# Changing a helical minibinder against a bacterial PH domain protein

The target is a Pleckstrin Homology (PH) domain-containing protein from Gammaproteobacteria: MAPSSEIKFSVRYGLGEYLGIVKEHAFDTADALRELRGFKRKLSLFFLQSFATVMFLYKSARVGQCDFTINSESVTRQSKSATGSVSWSKVKIIHSYNLGYLIELESGAMPIPYRVLSDIQRDHFLKSSQEI

The starting design is a minibinder of 79 residues: EEEEDEEEEEEDEEGDVAELLEAAIELLETFIELLDIIARVFNDEGDGGLKEMVEKLKEFFEEMLEFAKEILKELKEEQ

The predicted pose of the binder on its target:
């Protein structure tokens, strides 16, 4: 049995980086948003940012700091409220956005800001995710 | 000094309402997509309360969307 290679890091999400990732993801995946122009687009972005801010405040109060453990088999996230582990086989896509990765699952997602990863850890993350 | 000559045209009252409804439909469709995106990004652990709140808000927007589409259909012709 060979020792497993793991990377570990911690994240305390900031509102601005969370909203930035959500905004990029919305433009990446919502055709309706991309096709809007002018005031309709501004109003839709205002809706997005306002509702995401409320959700962030609700979730941030419950979750706090998240500790990640990533190896070749799974991604594990631990917070003061819960621990969850997700096999790489259940990850649908990993998006590379300006402020971080977004690991997209069937019914959820896990943002990982680049600021918490060293260059070496980022390379290991990309290698571990290559099977997708 | 006014640069713009006004162009007095009879406004088609039904056309103006139809344009407004079409804009509202576009916005509602967009809001529904954005709600799905927000729910996915924030609901990575199966939080039942969060999921239920988003689903109810989507249902509300979907009812409004359907109502707007029915009115638009009646305005464009009818019966």
């Amino acid at each position: 049995m060979a020792p497993s290679s793991e990377i570990k890091f911690s994240v305390r999400y900031g509102l601005g980086e969370y909203l930035g990732i959500v905004k990029e993801h919305a433009f990446d995946t919502a055709d309706a948003l991309r096709e809007l122009r002018g005031f309709k687009r501004k109003l839709s972005l205002f809706f997005l940012q306002s509702f995401a801010t409320v959700m962030f405040l609700y979730k941030s109060a419950r979750v706090g700091q998240c500790d990640f453990t990533i190896n070749s088999e799974s991604v594990t996230r631990q917070s003061k409220s819960a621990t969850g582990s997700v096999s790489w086989s259940k990850v649908k896509i990993i998006h590379s956005y300006n402020l971080g990765y977004l690991i997209e699952l069937e019914s959820g997602a896990m943002p990982i800001p680049y600021r918490v990863l060293s260059d070496i850890q980022r390379d290991h993350f990309l290698k571990s995710s290559q099977e997708i | 000094e006014e640069e713009e000559d006004e162009e007095e045209e009879e406004e088609d009252e039904e056309g103006d309402v139809a344009e407004l409804l079409e804009a509202a439909i576009e916005l509602l469709e967009t809001f529904i997509e954005l709600l799905d995106i927000i729910a996915r990004v924030f609901n990575d652990e199966g939080d039942g309360g969060l999921k239920e709140m988003v689903e109810k808000l989507k249902e509300f927007f979907e009812e409004m969307l359907e109502f707007a589409k029915e009115i638009l259909k009646e305005l464009k012709e009818e019966q």

The site is mostly helical. The target presents a hydrophobic face that includes Tyr18, Val22, Phe47, Leu48, Phe51, Ala52, Met55 and Phe56, along with a stretch of small residues from Ala26 to Ala32. Its Lys40, Lys59 and Arg62 supply positive charge. The binder meets this surface mainly with its second helix, supported by its third and the loop between them.

All structures and binding outcomes here come from computational prediction, not measurement. Every change is in the binder, and each mutant is built on and compared with the running best, initially the starting design.

## Glutamate 33 to glycine, phenylalanine 61 to tyrosine

This mutant is predicted to bind worse. The binder's Glu33 lies against target Ala30 and hydrogen-bonds to the backbone of Ala32, and glycine does neither. On the third helix, Tyr61 only grazes target Phe47, where phenylalanine packs properly. Either loss could matter, and neither change is kept.

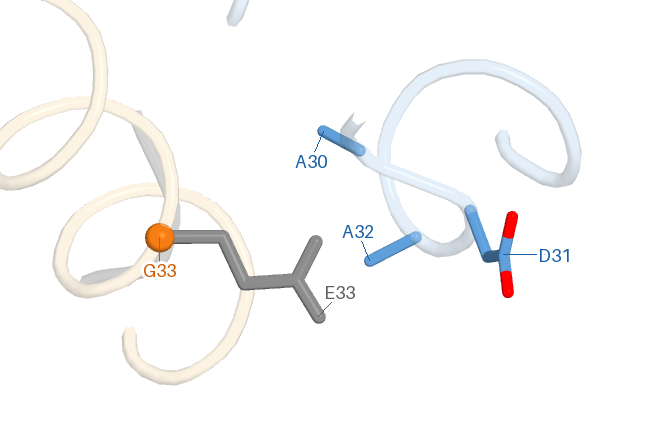
Glutamate 33 to glycine near target Ala30, Asp31 and Ala32, with the old side chain gray, the new orange and target residues blue. Here and below, any dashes link polar atoms that lie close in one sampled model; the discussion ignores those that don't recur across predictions.

## Threonine 30 to phenylalanine, phenylalanine 31 to leucine

Predicted affinity decreases sharply, and no reliable binding pose emerges. In the running best, Thr30 sits against target Ala32, Leu33 and Leu36, while Phe31 covers target Ser44 and Phe47. A ring may be too large for position 30, but the two effects cannot be separated.

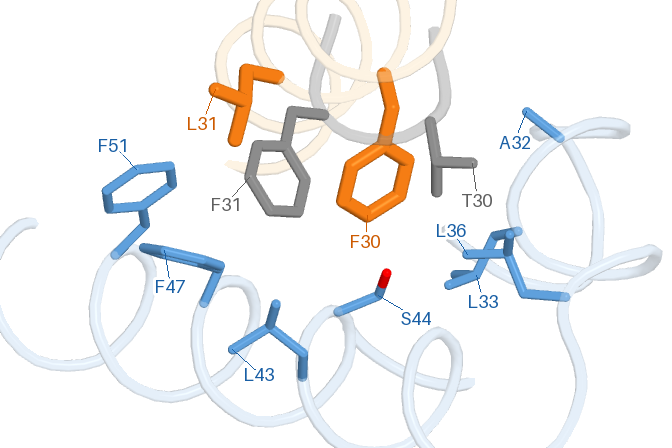
Threonine 30 to phenylalanine and phenylalanine 31 to leucine, with target Ala32, Leu33, Leu36, Ser44 and Phe47.

## Threonine 30 to serine, leucine 34 to aspartate

The pair is predicted to destabilize the complex severely, leaving the binder's placement uncertain. Leu34 normally rests on target Ser44, Phe47 and Leu48. Aspartate is the likelier culprit, since burying a charge on such a greasy surface is costly.

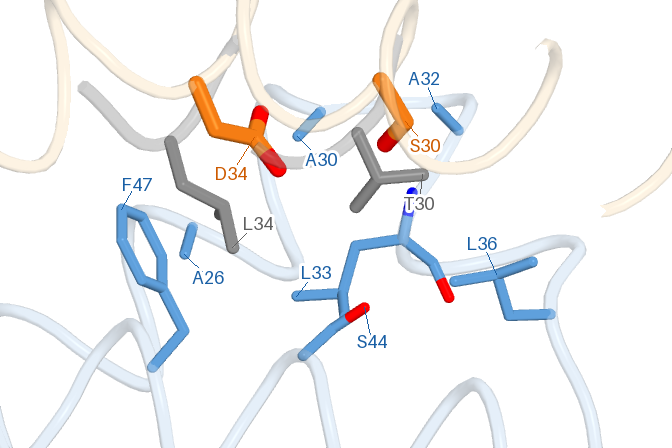
Leucine 34 to aspartate and threonine 30 to serine, laid onto the earlier design's pose near target Ala32, Leu33, Ser44 and Phe47.

## Phenylalanine 42 to valine, glutamate 45 to lysine

This is expected to be a far weaker binder, again without a trustworthy pose. Phe42, at the end of the second helix, spans target Tyr18, Ala52, Met55 and Phe56, a space valine probably cannot fill. The binder's Glu45 has no persistent contact, though a lysine there might be unwelcome near target Lys59.

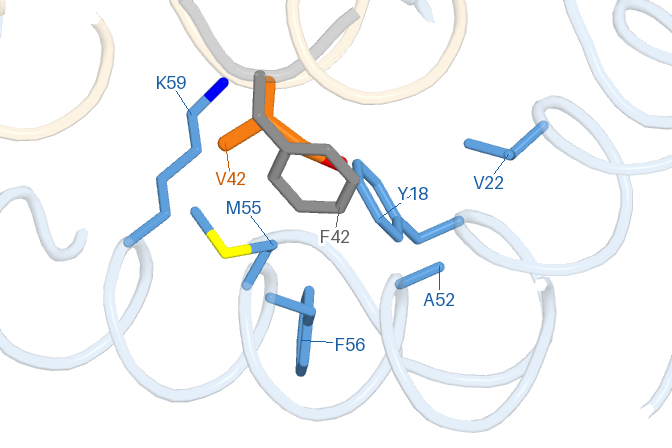
Phenylalanine 42 to valine among target Tyr18, Ala52, Met55, Phe56 and Lys59.

## Threonine 30 to serine, glutamate 33 to glutamine

Predicted affinity increases, and this becomes the running best. Ser30 gives up target Leu33 and Leu36 but stays on Ala32 and hydrogen-bonds to Ser44. Gln33 packs on target Ala30 and Ala32, adding a hydrogen bond to the backbone of Asp31 while keeping the one to Ala32. An amide can both donate and accept, which plausibly suits exposed backbone. Serine's presence here also points to Asp34 as the earlier problem.

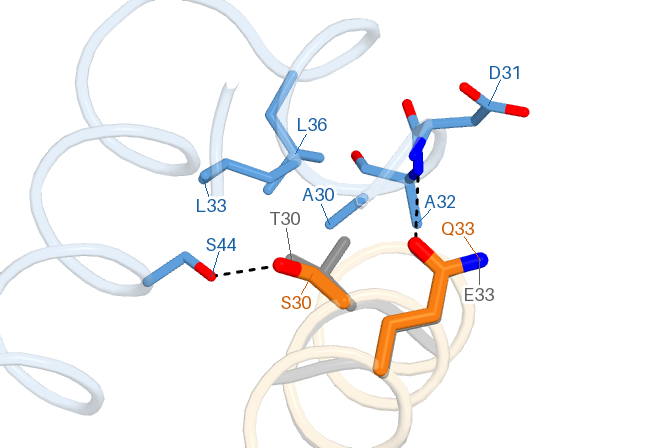
Glutamate 33 to glutamine and threonine 30 to serine, with target Ala30, Asp31, Ala32 and Ser44.

## Leucine 27 to valine, isoleucine 38 to leucine

The mutant is predicted to bind more tightly, so both changes carry forward. Val27 keeps target Lys40 but loses Leu43. Where Ile38 touches target Leu48 and Phe51, Leu38 reaches Leu48, Ala52 and Met55. Branching farther from the backbone may fit this patch better, although leucine is not tested alone.

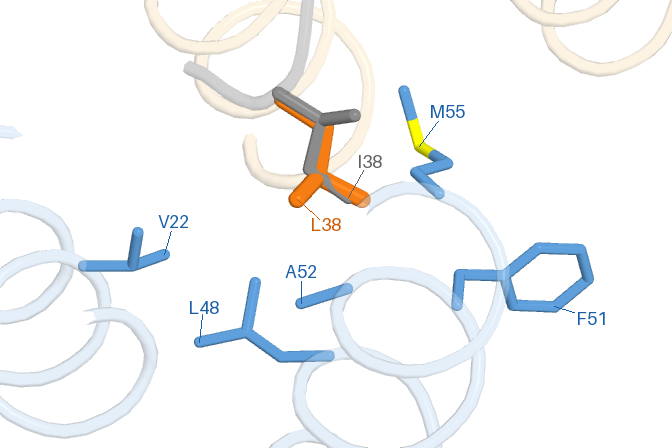
Isoleucine 38 to leucine beside target Leu48, Phe51, Ala52 and Met55.

## Isoleucine 25 to valine, glutamate 29 to arginine

Predicted affinity is essentially unchanged, and the running best stands. Binder position 25 has no lasting target contact with either residue. Arg29 leans on target Ala32, which glutamate only brushes, but this brings no evident benefit.

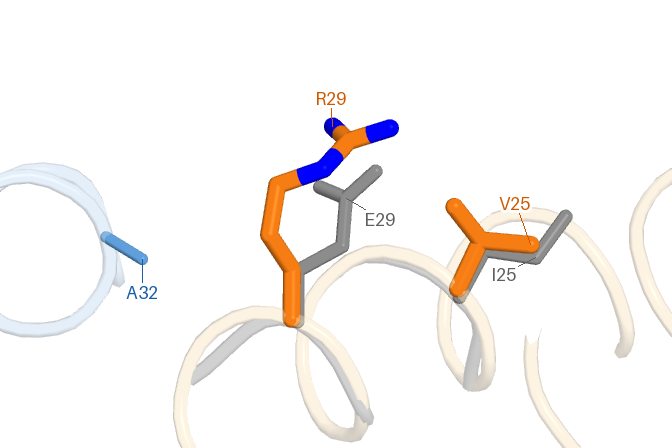
Glutamate 29 to arginine and isoleucine 25 to valine, with target Ala32.

## Valine 41 to isoleucine, glycine 49 to threonine

These changes are predicted to stabilize the complex, giving a new running best. Val41 touches target Tyr18, and the longer isoleucine also reaches Val22. Thr49, early in the third helix, packs on target Tyr58 where glycine offers nothing. The added packing apparently outweighs the loss of salt bridges from binder Asp44 to target Lys59 and Arg77.

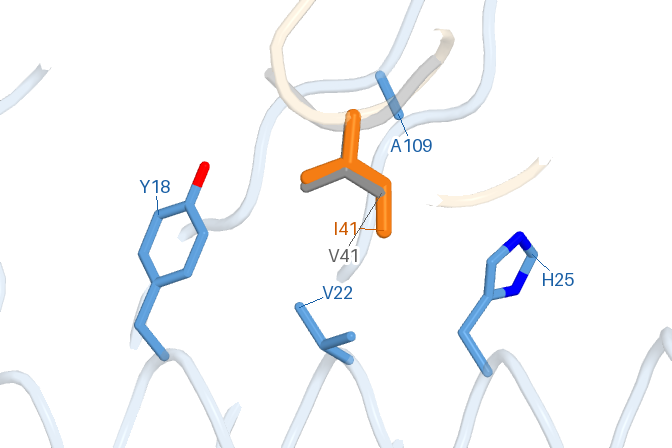
Valine 41 to isoleucine near target Tyr18, Val22, His25 and Ala109.

## Glutamine 33 to glycine, phenylalanine 42 to methionine

The mutant is predicted to bind much worse. Gly33 forfeits all of glutamine's packing and backbone hydrogen bonds at target Ala30 to Ala32, and glycine may also loosen the helix. Met42 keeps most of phenylalanine's neighbours, but binder Leu38 loses target Leu48. Both changes may contribute.

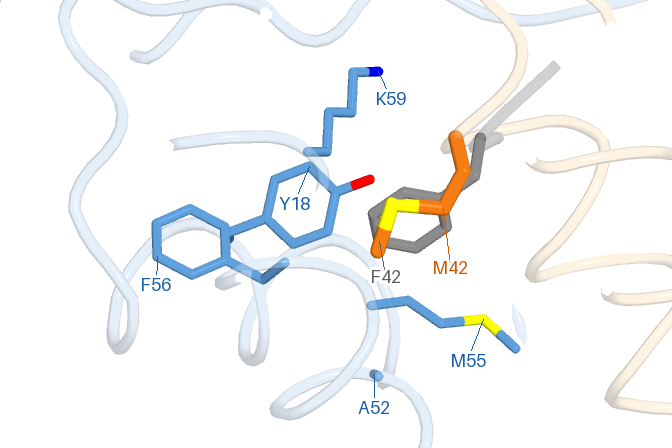
Phenylalanine 42 to methionine with target Tyr18, Ala52, Met55, Phe56 and Lys59.

## Isoleucine 37 to valine, glutamate 55 to alanine

Predicted binding holds about level, and the changes are not adopted. Val37 rests on target Ala26 just as isoleucine does, so the extra carbon seems dispensable. Binder position 55 makes no steady contact before or after.

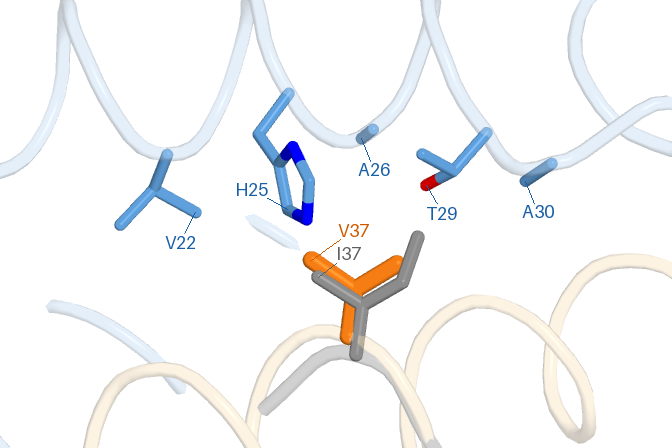
Isoleucine 37 to valine near target His25, Ala26, Thr29 and Ala30.

## Isoleucine 37 to leucine, leucine 50 to alanine

Here predicted affinity decreases steeply. Leu37 keeps target Ala26 and adds His25. On the third helix, however, Ala50 retains target Tyr58 but no longer reaches Met55, while binder Thr49 loses Tyr58 and Met53 loses Met55. This suggests that Leu50 helps seat the helix, though Leu37 may share the blame. The return of binder Asp44's salt bridges does not compensate.

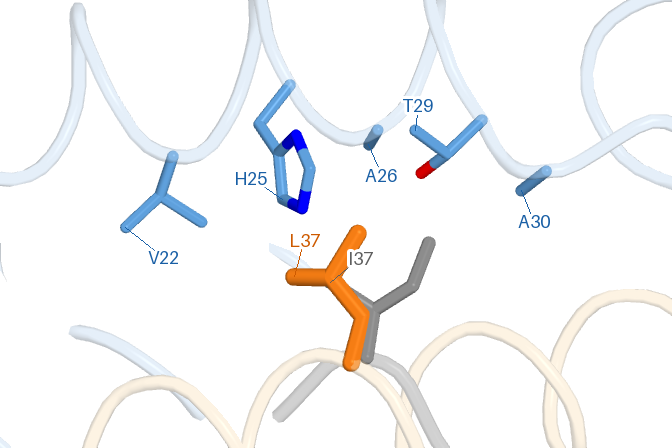
Isoleucine 37 to leucine near target Val22, His25, Ala26 and Ala30.

## Aspartate 44 to glycine, leucine 50 to methionine

A weaker binder is expected from this pair. Removing the loop's Asp44 side chain costs only a glancing contact with target Arg62. Met50 keeps target Met55 and Tyr58, yet binder Thr49 and Met53 again lose their contacts with those residues. Leucine's shape may matter as well as its hydrophobicity.

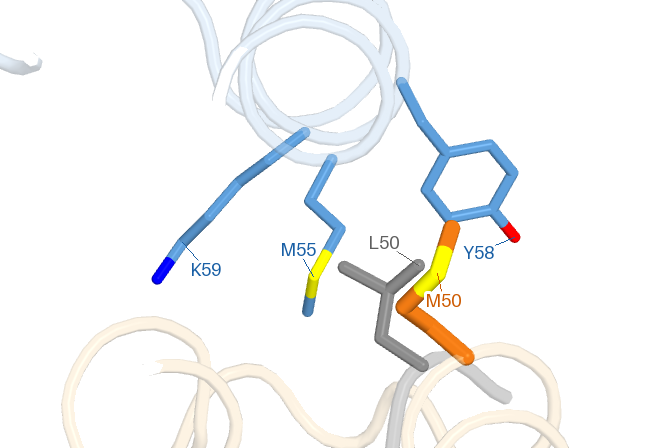
Leucine 50 to methionine beside target Met55, Tyr58 and Lys59.

## Aspartate 47 to methionine, leucine 50 to isoleucine

This mutant is predicted to bind more weakly. The binder's loop residue Asp47 hydrogen-bonds to target Tyr58 and forms a salt bridge with Arg62, which methionine trades for packing on Tyr58 and Lys59. That polar edge probably prefers the carboxylate. Ile50 keeps leucine's partners, but the contacts of binder Thr49 and Met53 disappear once more.

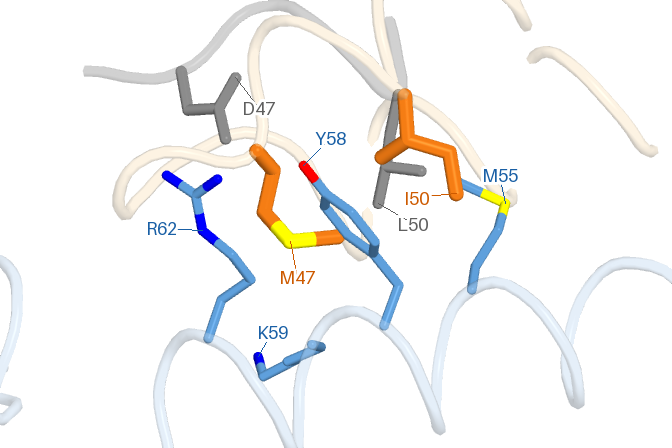
Aspartate 47 to methionine and leucine 50 to isoleucine, with target Met55, Tyr58, Lys59 and Arg62.

## Phenylalanine 31 to glutamate, leucine 38 to methionine

Predicted affinity decreases. Glu31 hydrogen-bonds to target Ser44 and still touches Phe47, but it puts a charge where an aromatic ring had packed. Met38 retains leucine's partners and adds target Phe47, while binder Leu34 loses target Ser44. The misplaced charge is a plausible cause, though it is not isolated.

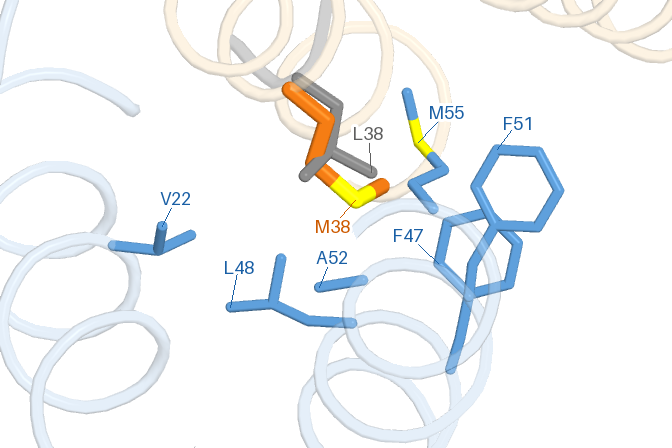
Leucine 38 to methionine among target Phe47, Leu48, Phe51, Ala52 and Met55.

## Phenylalanine 42 to threonine, leucine 57 to valine

The combination is predicted to destabilize the complex. Thr42 touches only target Met55, abandoning Tyr18, Ala52, Phe56 and Lys59, and binder Asp47 loses its hydrogen bond to target Tyr58. Val57 stays on target Phe51, so the poorly filled space at position 42 seems the better explanation.

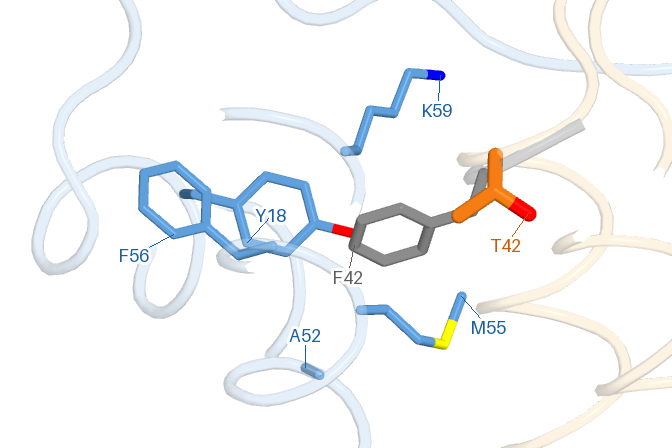
Phenylalanine 42 to threonine with target Tyr18, Ala52, Met55, Phe56 and Lys59.

## Phenylalanine 42 to methionine, lysine 51 to glutamine

This mutant is predicted to bind worse. Met42 loses target Ala52 while keeping Tyr18, Met55, Phe56 and Lys59. Since binder position 51 has no stable contact in either form, the cost probably lies at 42, where a flexible chain seems an imperfect substitute for a broad ring.

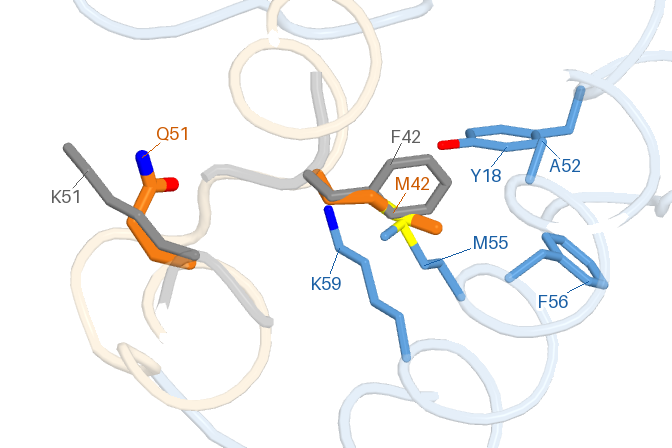
The phenylalanine 42 to methionine and lysine 51 to glutamine mutant, with target Tyr18, Ala52, Met55 and Phe56.

## Leucine 50 to glutamine, leucine 57 to glutamine

The double glutamine mutant is expected to be a weaker binder. Gln50 keeps target Tyr58 but exchanges packing on Met55 for a hydrogen bond to its backbone, and Gln57 remains against target Phe51. Polar amides likely suit this greasy surface poorly. On the second helix, Phe31 and Leu34 also lose target Ser44.

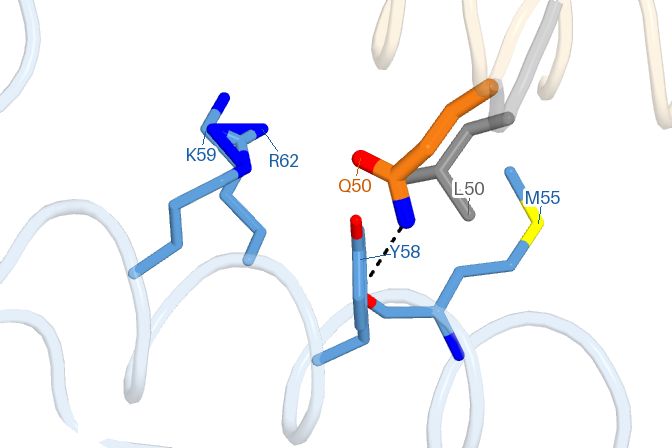
Leucine 50 to glutamine near target Met55, Tyr58, Lys59 and Arg62.

## Serine 30 to histidine, leucine 34 to alanine

Predicted affinity decreases greatly, and the binder finds no dependable pose. Histidine may crowd the space serine occupies between target Ala32 and Ser44, echoing the earlier phenylalanine. Alanine removes most of the side chain that covers target Phe47 and Leu48. Either could be responsible.

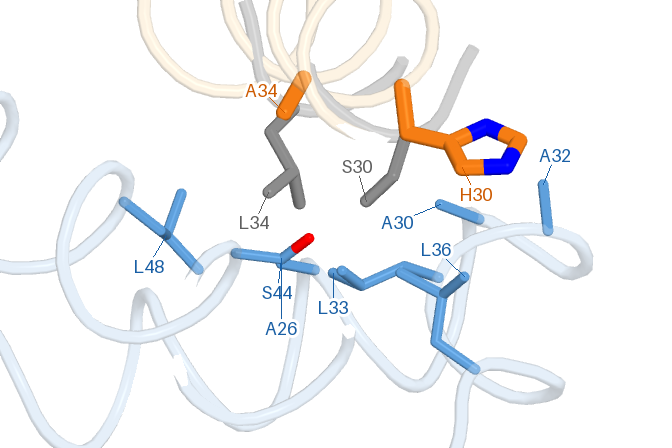
Serine 30 to histidine and leucine 34 to alanine, with target Ala32, Leu33, Ser44 and Leu48.

## The final design

The overall best is the mutant that introduced Ile41 and Thr49, and it also carries Val27, Ser30, Gln33 and Leu38. It is predicted to bind far better than the starting design, with a confidently modelled interface.

Its sequence is: EEEEDEEEEEEDEEGDVAELLEAAIEVLESFIQLLDILARIFNDEGDGTLKEMVEKLKEFFEEMLEFAKEILKELKEEQ

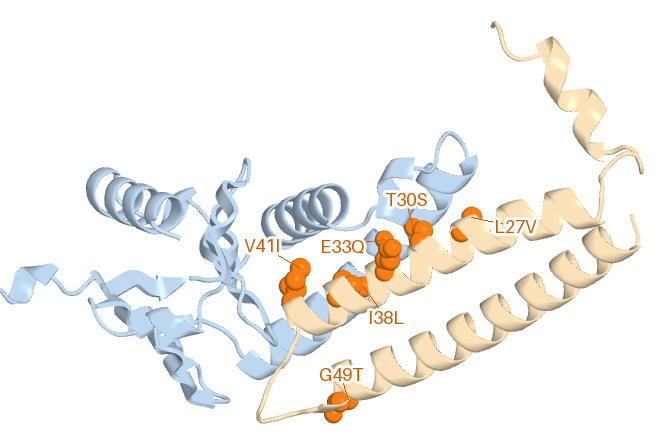
The final complex, with the target pale blue, the binder pale orange and side chains that differ from the start as orange spheres.

## What this target wants from a binder

Because the changes come in pairs, single-position preferences are inferences. The predictions favor a hydrophobic ridge on the binder's second helix: Phe31 and Leu34 over target Phe47, Leu38 against Leu48, Ala52 and Met55, Ile41 against Tyr18 and Val22, and Phe42 spanning Tyr18 to Phe56. Binder position 37 accepts isoleucine or valine. On the third helix they favor Leu50 on target Met55 and Tyr58, with Thr49 alongside and Leu57 and Phe61 covering target Phe51 and Phe47.

At the polar margins, the predictions favor a small serine at binder position 30 for target Ser44, glutamine at 33 for the backbone of Asp31 and Ala32, and aspartate at 47 for Tyr58 and Arg62. They argue against rings at binder position 30, glycine at 33, acidic residues at 31 or 34, a shortened side chain at 34, and every replacement tried for Phe42 or Leu50.